# A helical minibinder against a nuclear transport factor 2 family protein

The target is a nuclear transport factor 2 family protein from Pseudomonadota, possibly a single domain of it.

Target sequence: MSDDLHTVILAREQQRCDALLAGDIEALSGLLSERLVFAHANTNYDDKASLLARMSSGNIVYNTLRISEPRVVDLGDTALLVSRLTAGVTVGGQDKAIDNWTLSVWTQEAGEWRLVAYQPTAIPG

Starting design: DDDDEEDDDEEEEREELAEELVKAMMEFVDLAEEYYKKNKKSIHSEIIEFAKLLQQFQQTDDVEEKKKILKEIQKLIKKLAKKAKS

Co-folded model of the target and the binder:
């Protein structure tokens, strides 16, 4: 029986990826902290409201998305997830390919794990 | 109008710095895990500071600014390592 933190965080991350791919705003909103800082690789960042607005307007569309090499680190009421994220996205009508190491910070808020920070780092060559 | 050698050198340096950043990220994560396992104390402020430094590194293409930010990341890692030993 494995209800450990690793399993919980990976399930939350998979739910986040599924919501992004489906454009499911309600599902995504439930996974995000009101304190979210969501960095993009291109110097822009979003908070929860602006990220959801960009998705609902179609400004950002995730066409493909895969996480690999996940590592979950237990810090108590906070967990770090380091993973490799590869994606095909359309931003403002332009197709882009993403291949990043990502640091995701998950934290417990009222008994629910929510994403509070997302920091991508582009993988060199 | 041909200064490919200088442009190539800067691109190589940026790639090397990005590789160093990934290594620093993995080192920070290892150390945070070790610290929490031993001490069971919050390191929220260190995590937030680290995330901000990663963001700053990514927000600039200037090689010298990236080097300065990477130095600050190394200082943060050293501070956490000292806390873990005491």
């Amino acid at each position: 029986m494995s209800d450990d933190l690793h399993t919980v965080i990976l399930a939350r991350e998979q739910q986040r990826c599924d919501a992004l791919l489906a454009g499911d705003i309600e599902a995504l909103s439930g996974l995000l902290s009101e304190r979210l800082v969501f960095a993009h690789a291109n110097t822009n960042y979003d908070d929860k409201a602006s990220l959801l607005a960009r998705m609902s307007s179609g400004n950002i569309v995730y066409n493909t998305l895969r996480i690999s090499e996940p590592r979950v680190v237990d810090l108590g009421d906070t967990a770090l997830l380091v993973s490799r994220l590869t994606a095909g996205v359309t931003v403002g009508g332009q197709d882009k390919a993403i291949d990043n190491w990502t640091l995701s910070v998950w934290t417990q808020e009222a008994g629910e794990w929510r994403l509070v920070a997302y920091q991508p780092t582009a993988i060199p060559g | 109008d041909d200064d490919d050698e200088e442009d190539d050198d800067e691109e190589e340096e940026r790639e090397e710095l990005a590789e160093e950043l990934v290594k620093a990220m993995m080192e920070f994560v290892d150390l945070a895990e070790e610290y929490y396992k031993k001490n069971k104390k919050s390191i929220h402020s260190e995590i937030i500071e680290f995330a901000k430094l990663l963001q700053q590194f990514q927000q600039t293409d200037d090689v010298e600014e990236k080097k300065k930010i990477l130095k600050e990341i190394q200082k943060l890692i050293k501070k956490l390592a000292k806390k873990a030993k005491s």

The 86-residue binder lays two helices across the target's strands and adjoining loops. Helix 1 runs from target P124 over W101, V82 and V73 to L75 and G76, with binder D30 and E33 forming salt bridges to target R71. Helix 2 returns over target L80, V105 and L103 toward Q119, P120 and T43. All structures and outcomes here come from computation, not from measurement.

Each mutant is built on the reference, the best design so far, and compared with it. Replacements are always in the binder, and target residues are identified as such.

## The two helices and the edges of the site

Y36M replaces a tyrosine of helix 1 that rests against target L75 and G76. Placed in the reference, it shifts predicted binding sharply for the worse. The mutant cannot be positioned reliably, so its contacts are unknown. The broad ring may cover this loop in a way that a slender methionine cannot.

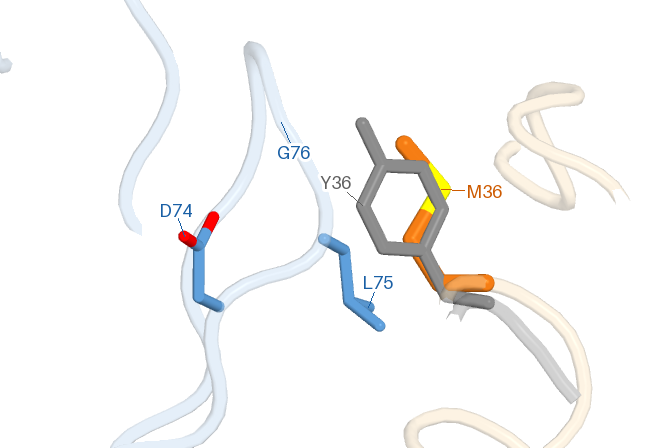
Y36M beside target D74, L75 and G76, with the old side chain gray, the new one orange and target residues blue. Dashes in these pictures mark polar contacts in a single prediction; the discussion ignores those that don't recur across predictions.

I47F+F50W+L54F+Q59R alters helix 2, where I47 meets target L75, L80 and V105, F50 meets target L103, L54 grazes target L103 and Q119, and Q59 lies on target T43. With these installed, the design is predicted to be an equivalent binder. F47 gives up target V105, W50 hydrogen-bonds to target Q119, F54 rests on target Q119 and P120, and R59 moves to target Y45. Gains and losses may cancel, and the set is dropped.

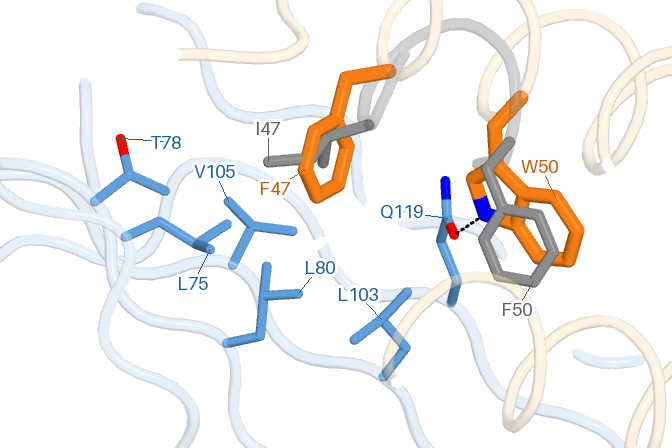
I47F and F50W with target L75, L80, L103, V105 and Q119.

E19R reverses the charge of a helix 1 residue lying against target P124. The modelled complex stays about as stable as before, and the reference stands. Arginine keeps the contact, suggesting that the proline needs only the side chain's hydrocarbon stem.

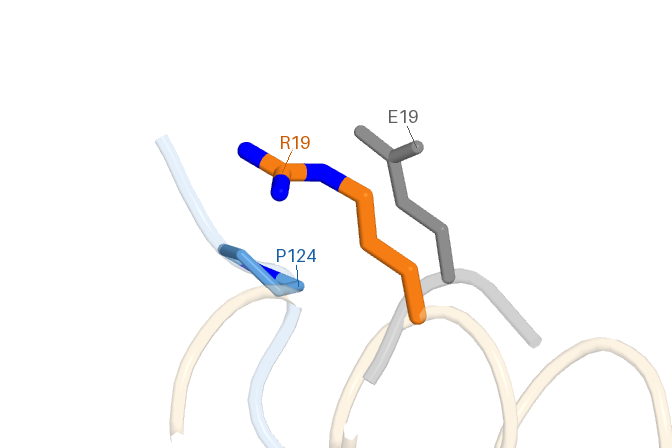
E19R beside target P124.

A18H+E19I+Q55R+Q59T involves both helices: A18 and E19 contact target P124, Q55 brushes target Y45 and Q119, and Q59 contacts target T43. Carrying these, the computed complex appears less stable than the reference. I19 retains its contact and R55 forms a backbone hydrogen bond with target Q119, but H18 and T59 only skim the target. Looser packing at these edges may be responsible, although no single replacement can be blamed.

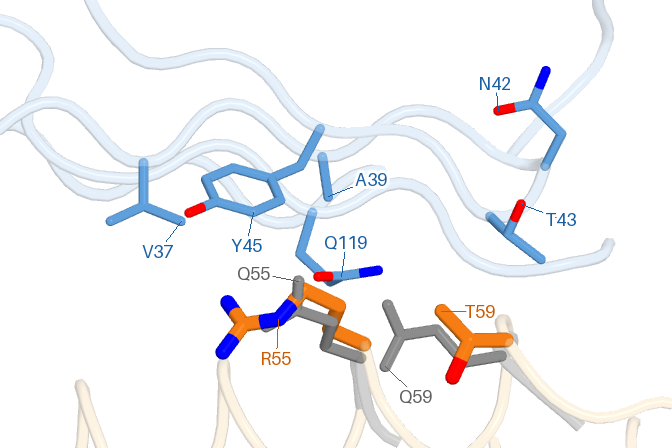
Q55R and Q59T with target A39, T43, Y45 and Q119.

## Helix 2 over the strands and helix 1 beside target P124

L54M replaces the leucine that only just reaches target L103 and Q119. The predicted interaction gains strength, and this mutant becomes the reference. M54 settles against both residues, probably because its longer, unbranched side chain spans a gap that leucine leaves. Elsewhere, binder V29 gains contact with target L80, while binder I43 leaves target L75.

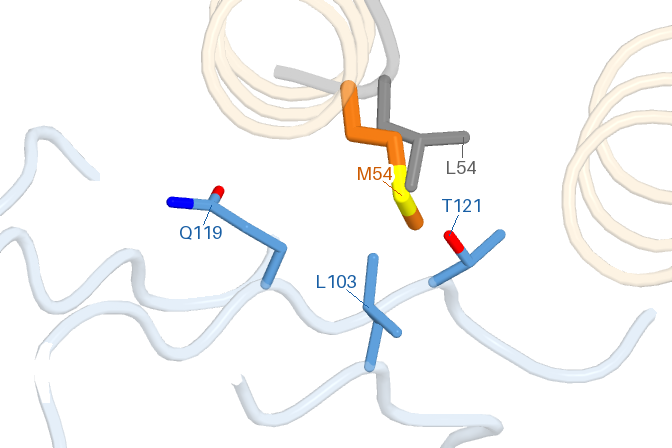
L54M with target L103, Q119 and T121.

E19R is tried in this background, where E19 still lies on target P124. It leaves predicted binding where it was and is not kept. Arginine again takes over the contact, consistent with little charge preference here.

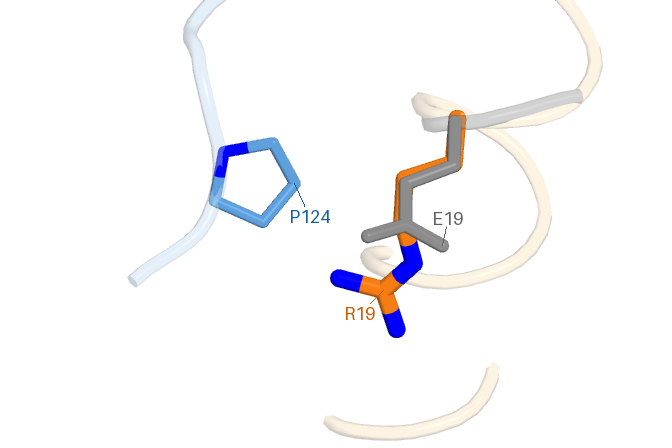
E19R and target P124 in the L54M background.

Q58V removes a helix 2 amide that, in this reference, hydrogen-bonds to target T121 and the backbone of target P120. With it installed, the design is expected to be an inferior binder. Valine touches target A41 instead. Its short, nonpolar side chain can form neither bond, which likely explains the loss.

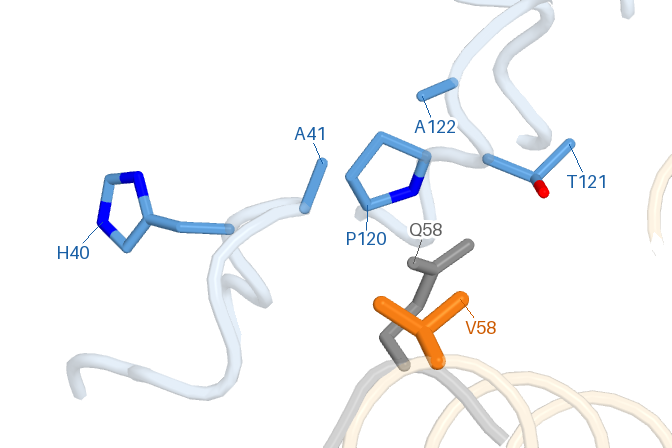
Q58V with target A41, P120 and T121.

## The hydrophobic face of the site

E15A+E19T+V22M+E33K spans helix 1. E15 grazes target P124 and E19 rests on it, V22 contacts target W101 and T121, and E33 pairs with target R71 while touching V73. With these replacements, the modelled complex holds together about as before, and none is retained. A15 and T19 largely withdraw from the target, and K33 loses the salt bridge. Binder M54 also leaves target L103, and binder Q58 loses its bond to target T121. M22 adds target P124 and a backbone hydrogen bond with target T121, which may compensate.

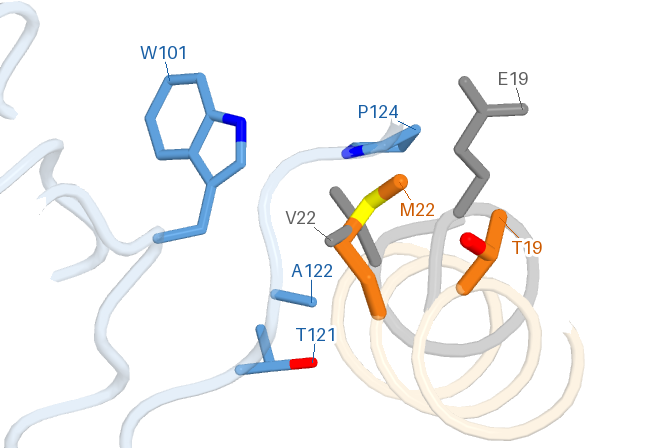
V22M and E19T with target W101, T121 and P124.

V29Y enlarges a helix 1 valine seated among target V73, L80 and V82. Carrying it, the computed complex appears far less stable than the reference. No dependable binding arrangement emerges. This hydrophobic patch probably leaves too little room for a tyrosine, whose ring would hold the helix away from the strands.

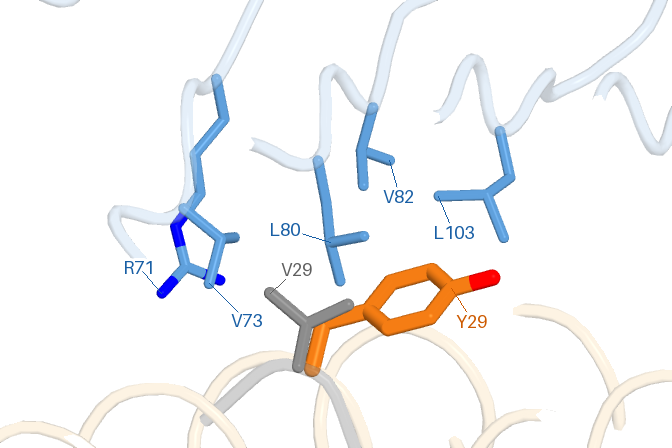
V29Y with target V73, L80 and V82.

V22I adds a methylene group to the valine facing target W101 and T121. The predicted interaction gains strength, and the reference now carries L54M+V22I. Isoleucine has the same partners, so the contacts alone do not explain the gain. It may simply fill the space beside the tryptophan more completely.

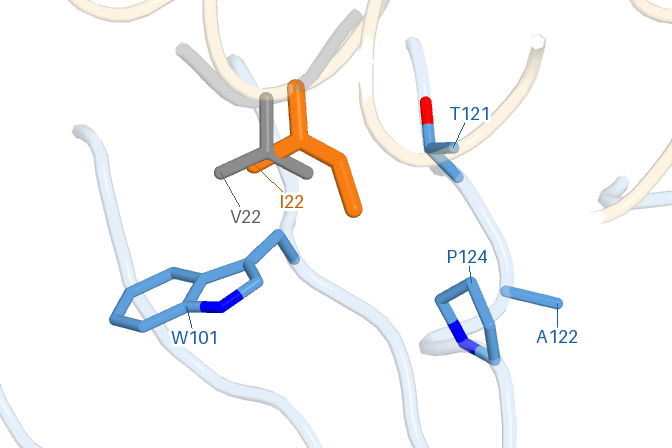
V22I with target W101, T121 and P124.

I47K introduces a charge on helix 2, where isoleucine contacts target L75, T78, L80 and V105. Placed in the reference, it shifts predicted binding strongly in the unfavorable direction. Lysine only brushes target T78, and binder A32, M54 and Q55 lose contacts as well. Burying a charge on this largely nonpolar surface is probably costly, whereas phenylalanine was tolerated here within a combined mutant.

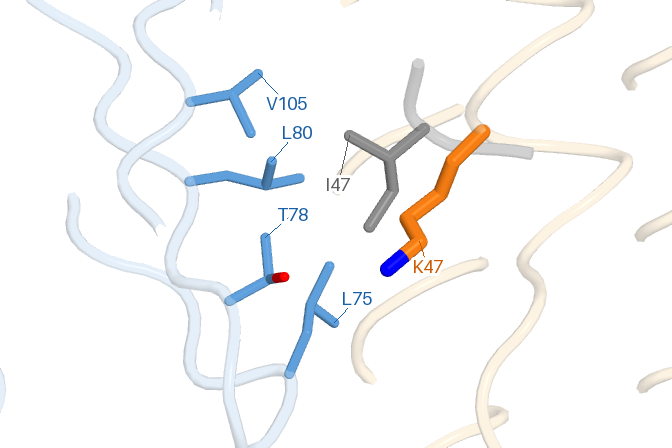
I47K with target L75, T78, L80 and V105.

## Along both helices to the loops around target Y45 and P124

H44M+K52H+Q55H+Q58N reworks helix 2. H44 hydrogen-bonds to target T78, K52 has no lasting partner, Q55 touches target V37 and makes a backbone hydrogen bond with target Q119, and Q58 bonds to target P120 and T121. With these installed, the design is predicted to be a superior binder, and all are carried into the reference.

M44 lies against target T78 and V105, H52 hydrogen-bonds to target Y45, H55 rests on target A39 and Y45, and N58 preserves the bonds of glutamine. Binder M54 trades target L103 for T121, and binder M25 and I47 each give up some packing. Engaging the tyrosine and extending the hydrophobic cover are plausible benefits, but their contributions cannot be separated.

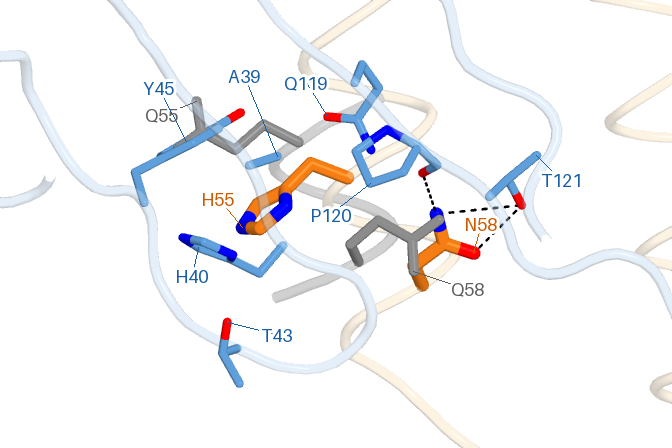
Q58N and Q55H with target A39, Y45, P120 and T121.

E19P+I22S+Y36I+H52N replaces the residues that meet target P124, W101, the L75 and G76 loop, and Y45, respectively. Owing to these changes, the modelled complex weakens greatly. The prediction yields no trustworthy placement. Proline may distort helix 1, serine offers the tryptophan little nonpolar surface, and the ring at position 36 is again missing, so several causes are possible.

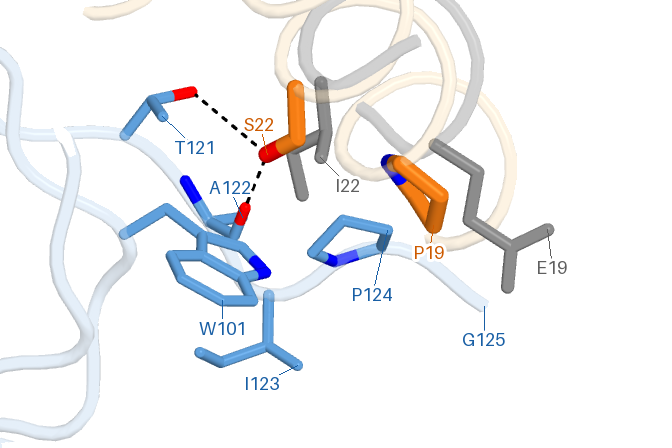
I22S and E19P with target W101, T121 and P124.

E15R+M44F+M54L+Q59M affects E15 on target P124, M44 on target T78 and V105, M54 on target Q119 and T121, and Q59, which touches target T43 and hydrogen-bonds to its backbone. Carrying these, the computed complex appears less stable than the reference. R15 keeps its partner, F44 shifts to target V116, L54 retains only target Q119, and M59 lies along target N42, T43 and N44 without the hydrogen bond. Undoing L54M probably contributes, given its earlier benefit alone, but the other replacements may share the cost.

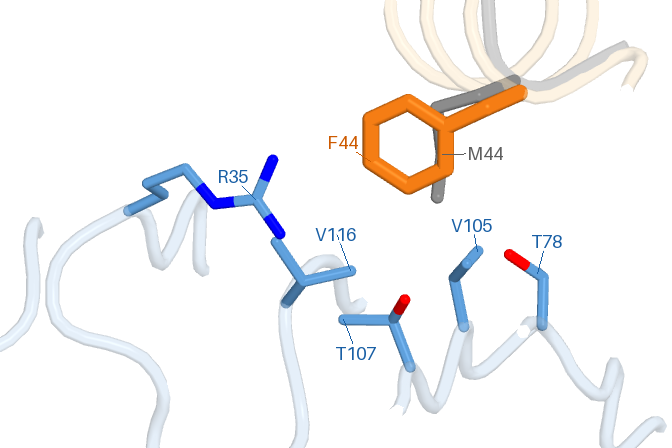
M44F with target T78, V105 and V116.

E19R+I22N+A51D+N58D changes E19 on target P124, I22 on target W101, A51 on target Q119, and N58, which bonds to target P120 and T121. The predicted interaction loses strength against the reference. R19 stays in place, but N22 leaves the tryptophan for target P124 and the backbone of A122, and D51 makes only glancing contacts. D58 turns toward target A41 and the backbone of N42, perhaps because a carboxylate cannot donate a hydrogen bond to a backbone carbonyl. Since E19R alone was neutral in earlier backgrounds, the other replacements are the likelier causes.

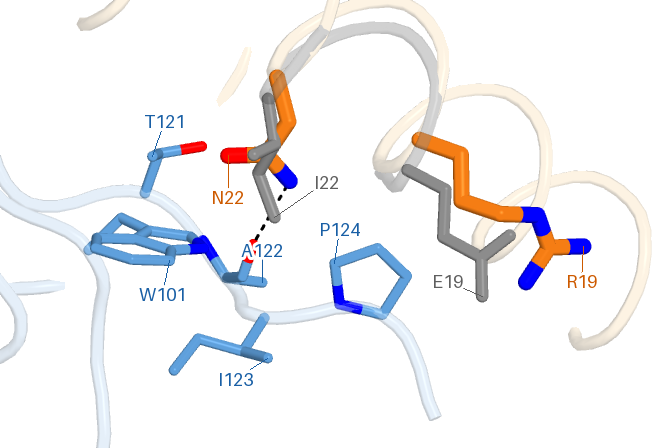
I22N and E19R with target W101, A122 and P124.

## Around the turn between the helices

K38R exchanges basic side chains at a helix 1 position without a steady target partner. It leaves predicted binding essentially where it was and is not adopted. Arginine also stays clear of the target, which probably accounts for the indifference.

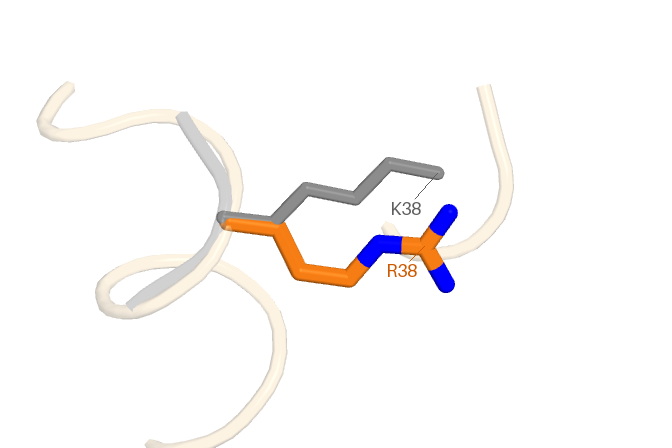
K38R, with no target residue near enough to be drawn.

S42P replaces a serine in the connecting loop that makes no persistent contact with the target. With it installed, the design is expected to be an equivalent binder, and the reference stands. Proline finds no partner either, and the loop apparently accommodates its rigidity.

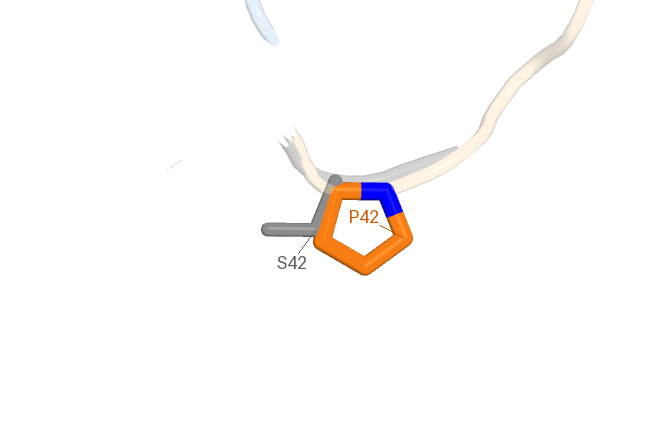
S42P, with no target residue within drawing range.

## What the predictions favor

The best design carries V22I+H44M+K52H+L54M+Q55H+Q58N. Its interface is modelled with confidence, and it is predicted to bind far better than the starting design.

Best design: DDDDEEDDDEEEEREELAEELIKAMMEFVDLAEEYYKKNKKSIMSEIIEFAHLMHQFNQTDDVEEKKKILKEIQKLIKKLAKKAKS

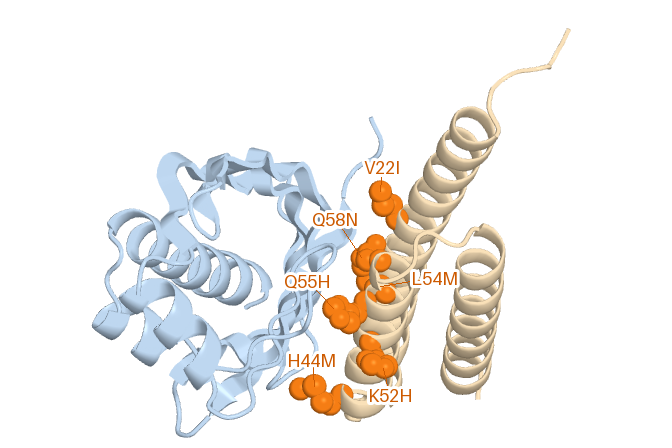
The whole complex, with the target pale blue, the binder pale orange and side chains that differ from the start as orange spheres.

The predictions favor closely fitted hydrophobic side chains over the target's strands: isoleucine at binder position 22 against target W101, a compact valine at 29 among target V73, L80 and V82, a nonpolar residue at 47 over target L80 and V105, and methionine at 54 beside target Q119. Tyrosine is favored at 36, covering target L75 and G76.

At binder position 58, the predictions favor an amide able to bond to the backbone of target P120. Binder M44, H52, H55 and N58 are supported as a group, with the histidines engaging target Y45. Binder M25, M26, F50 and the salt bridges to target R71 persist in the best design but are not tested individually. Positions 19, 38 and 42 tolerate the single replacements tried.

The predictions argue against a bulky ring at 29, a charge at 47, loss of the ring at 36 and a short nonpolar residue at 58. Small polar residues at 22, proline at 19 and aspartate at 51 or 58 are also suspect, although that evidence comes only from combined mutants.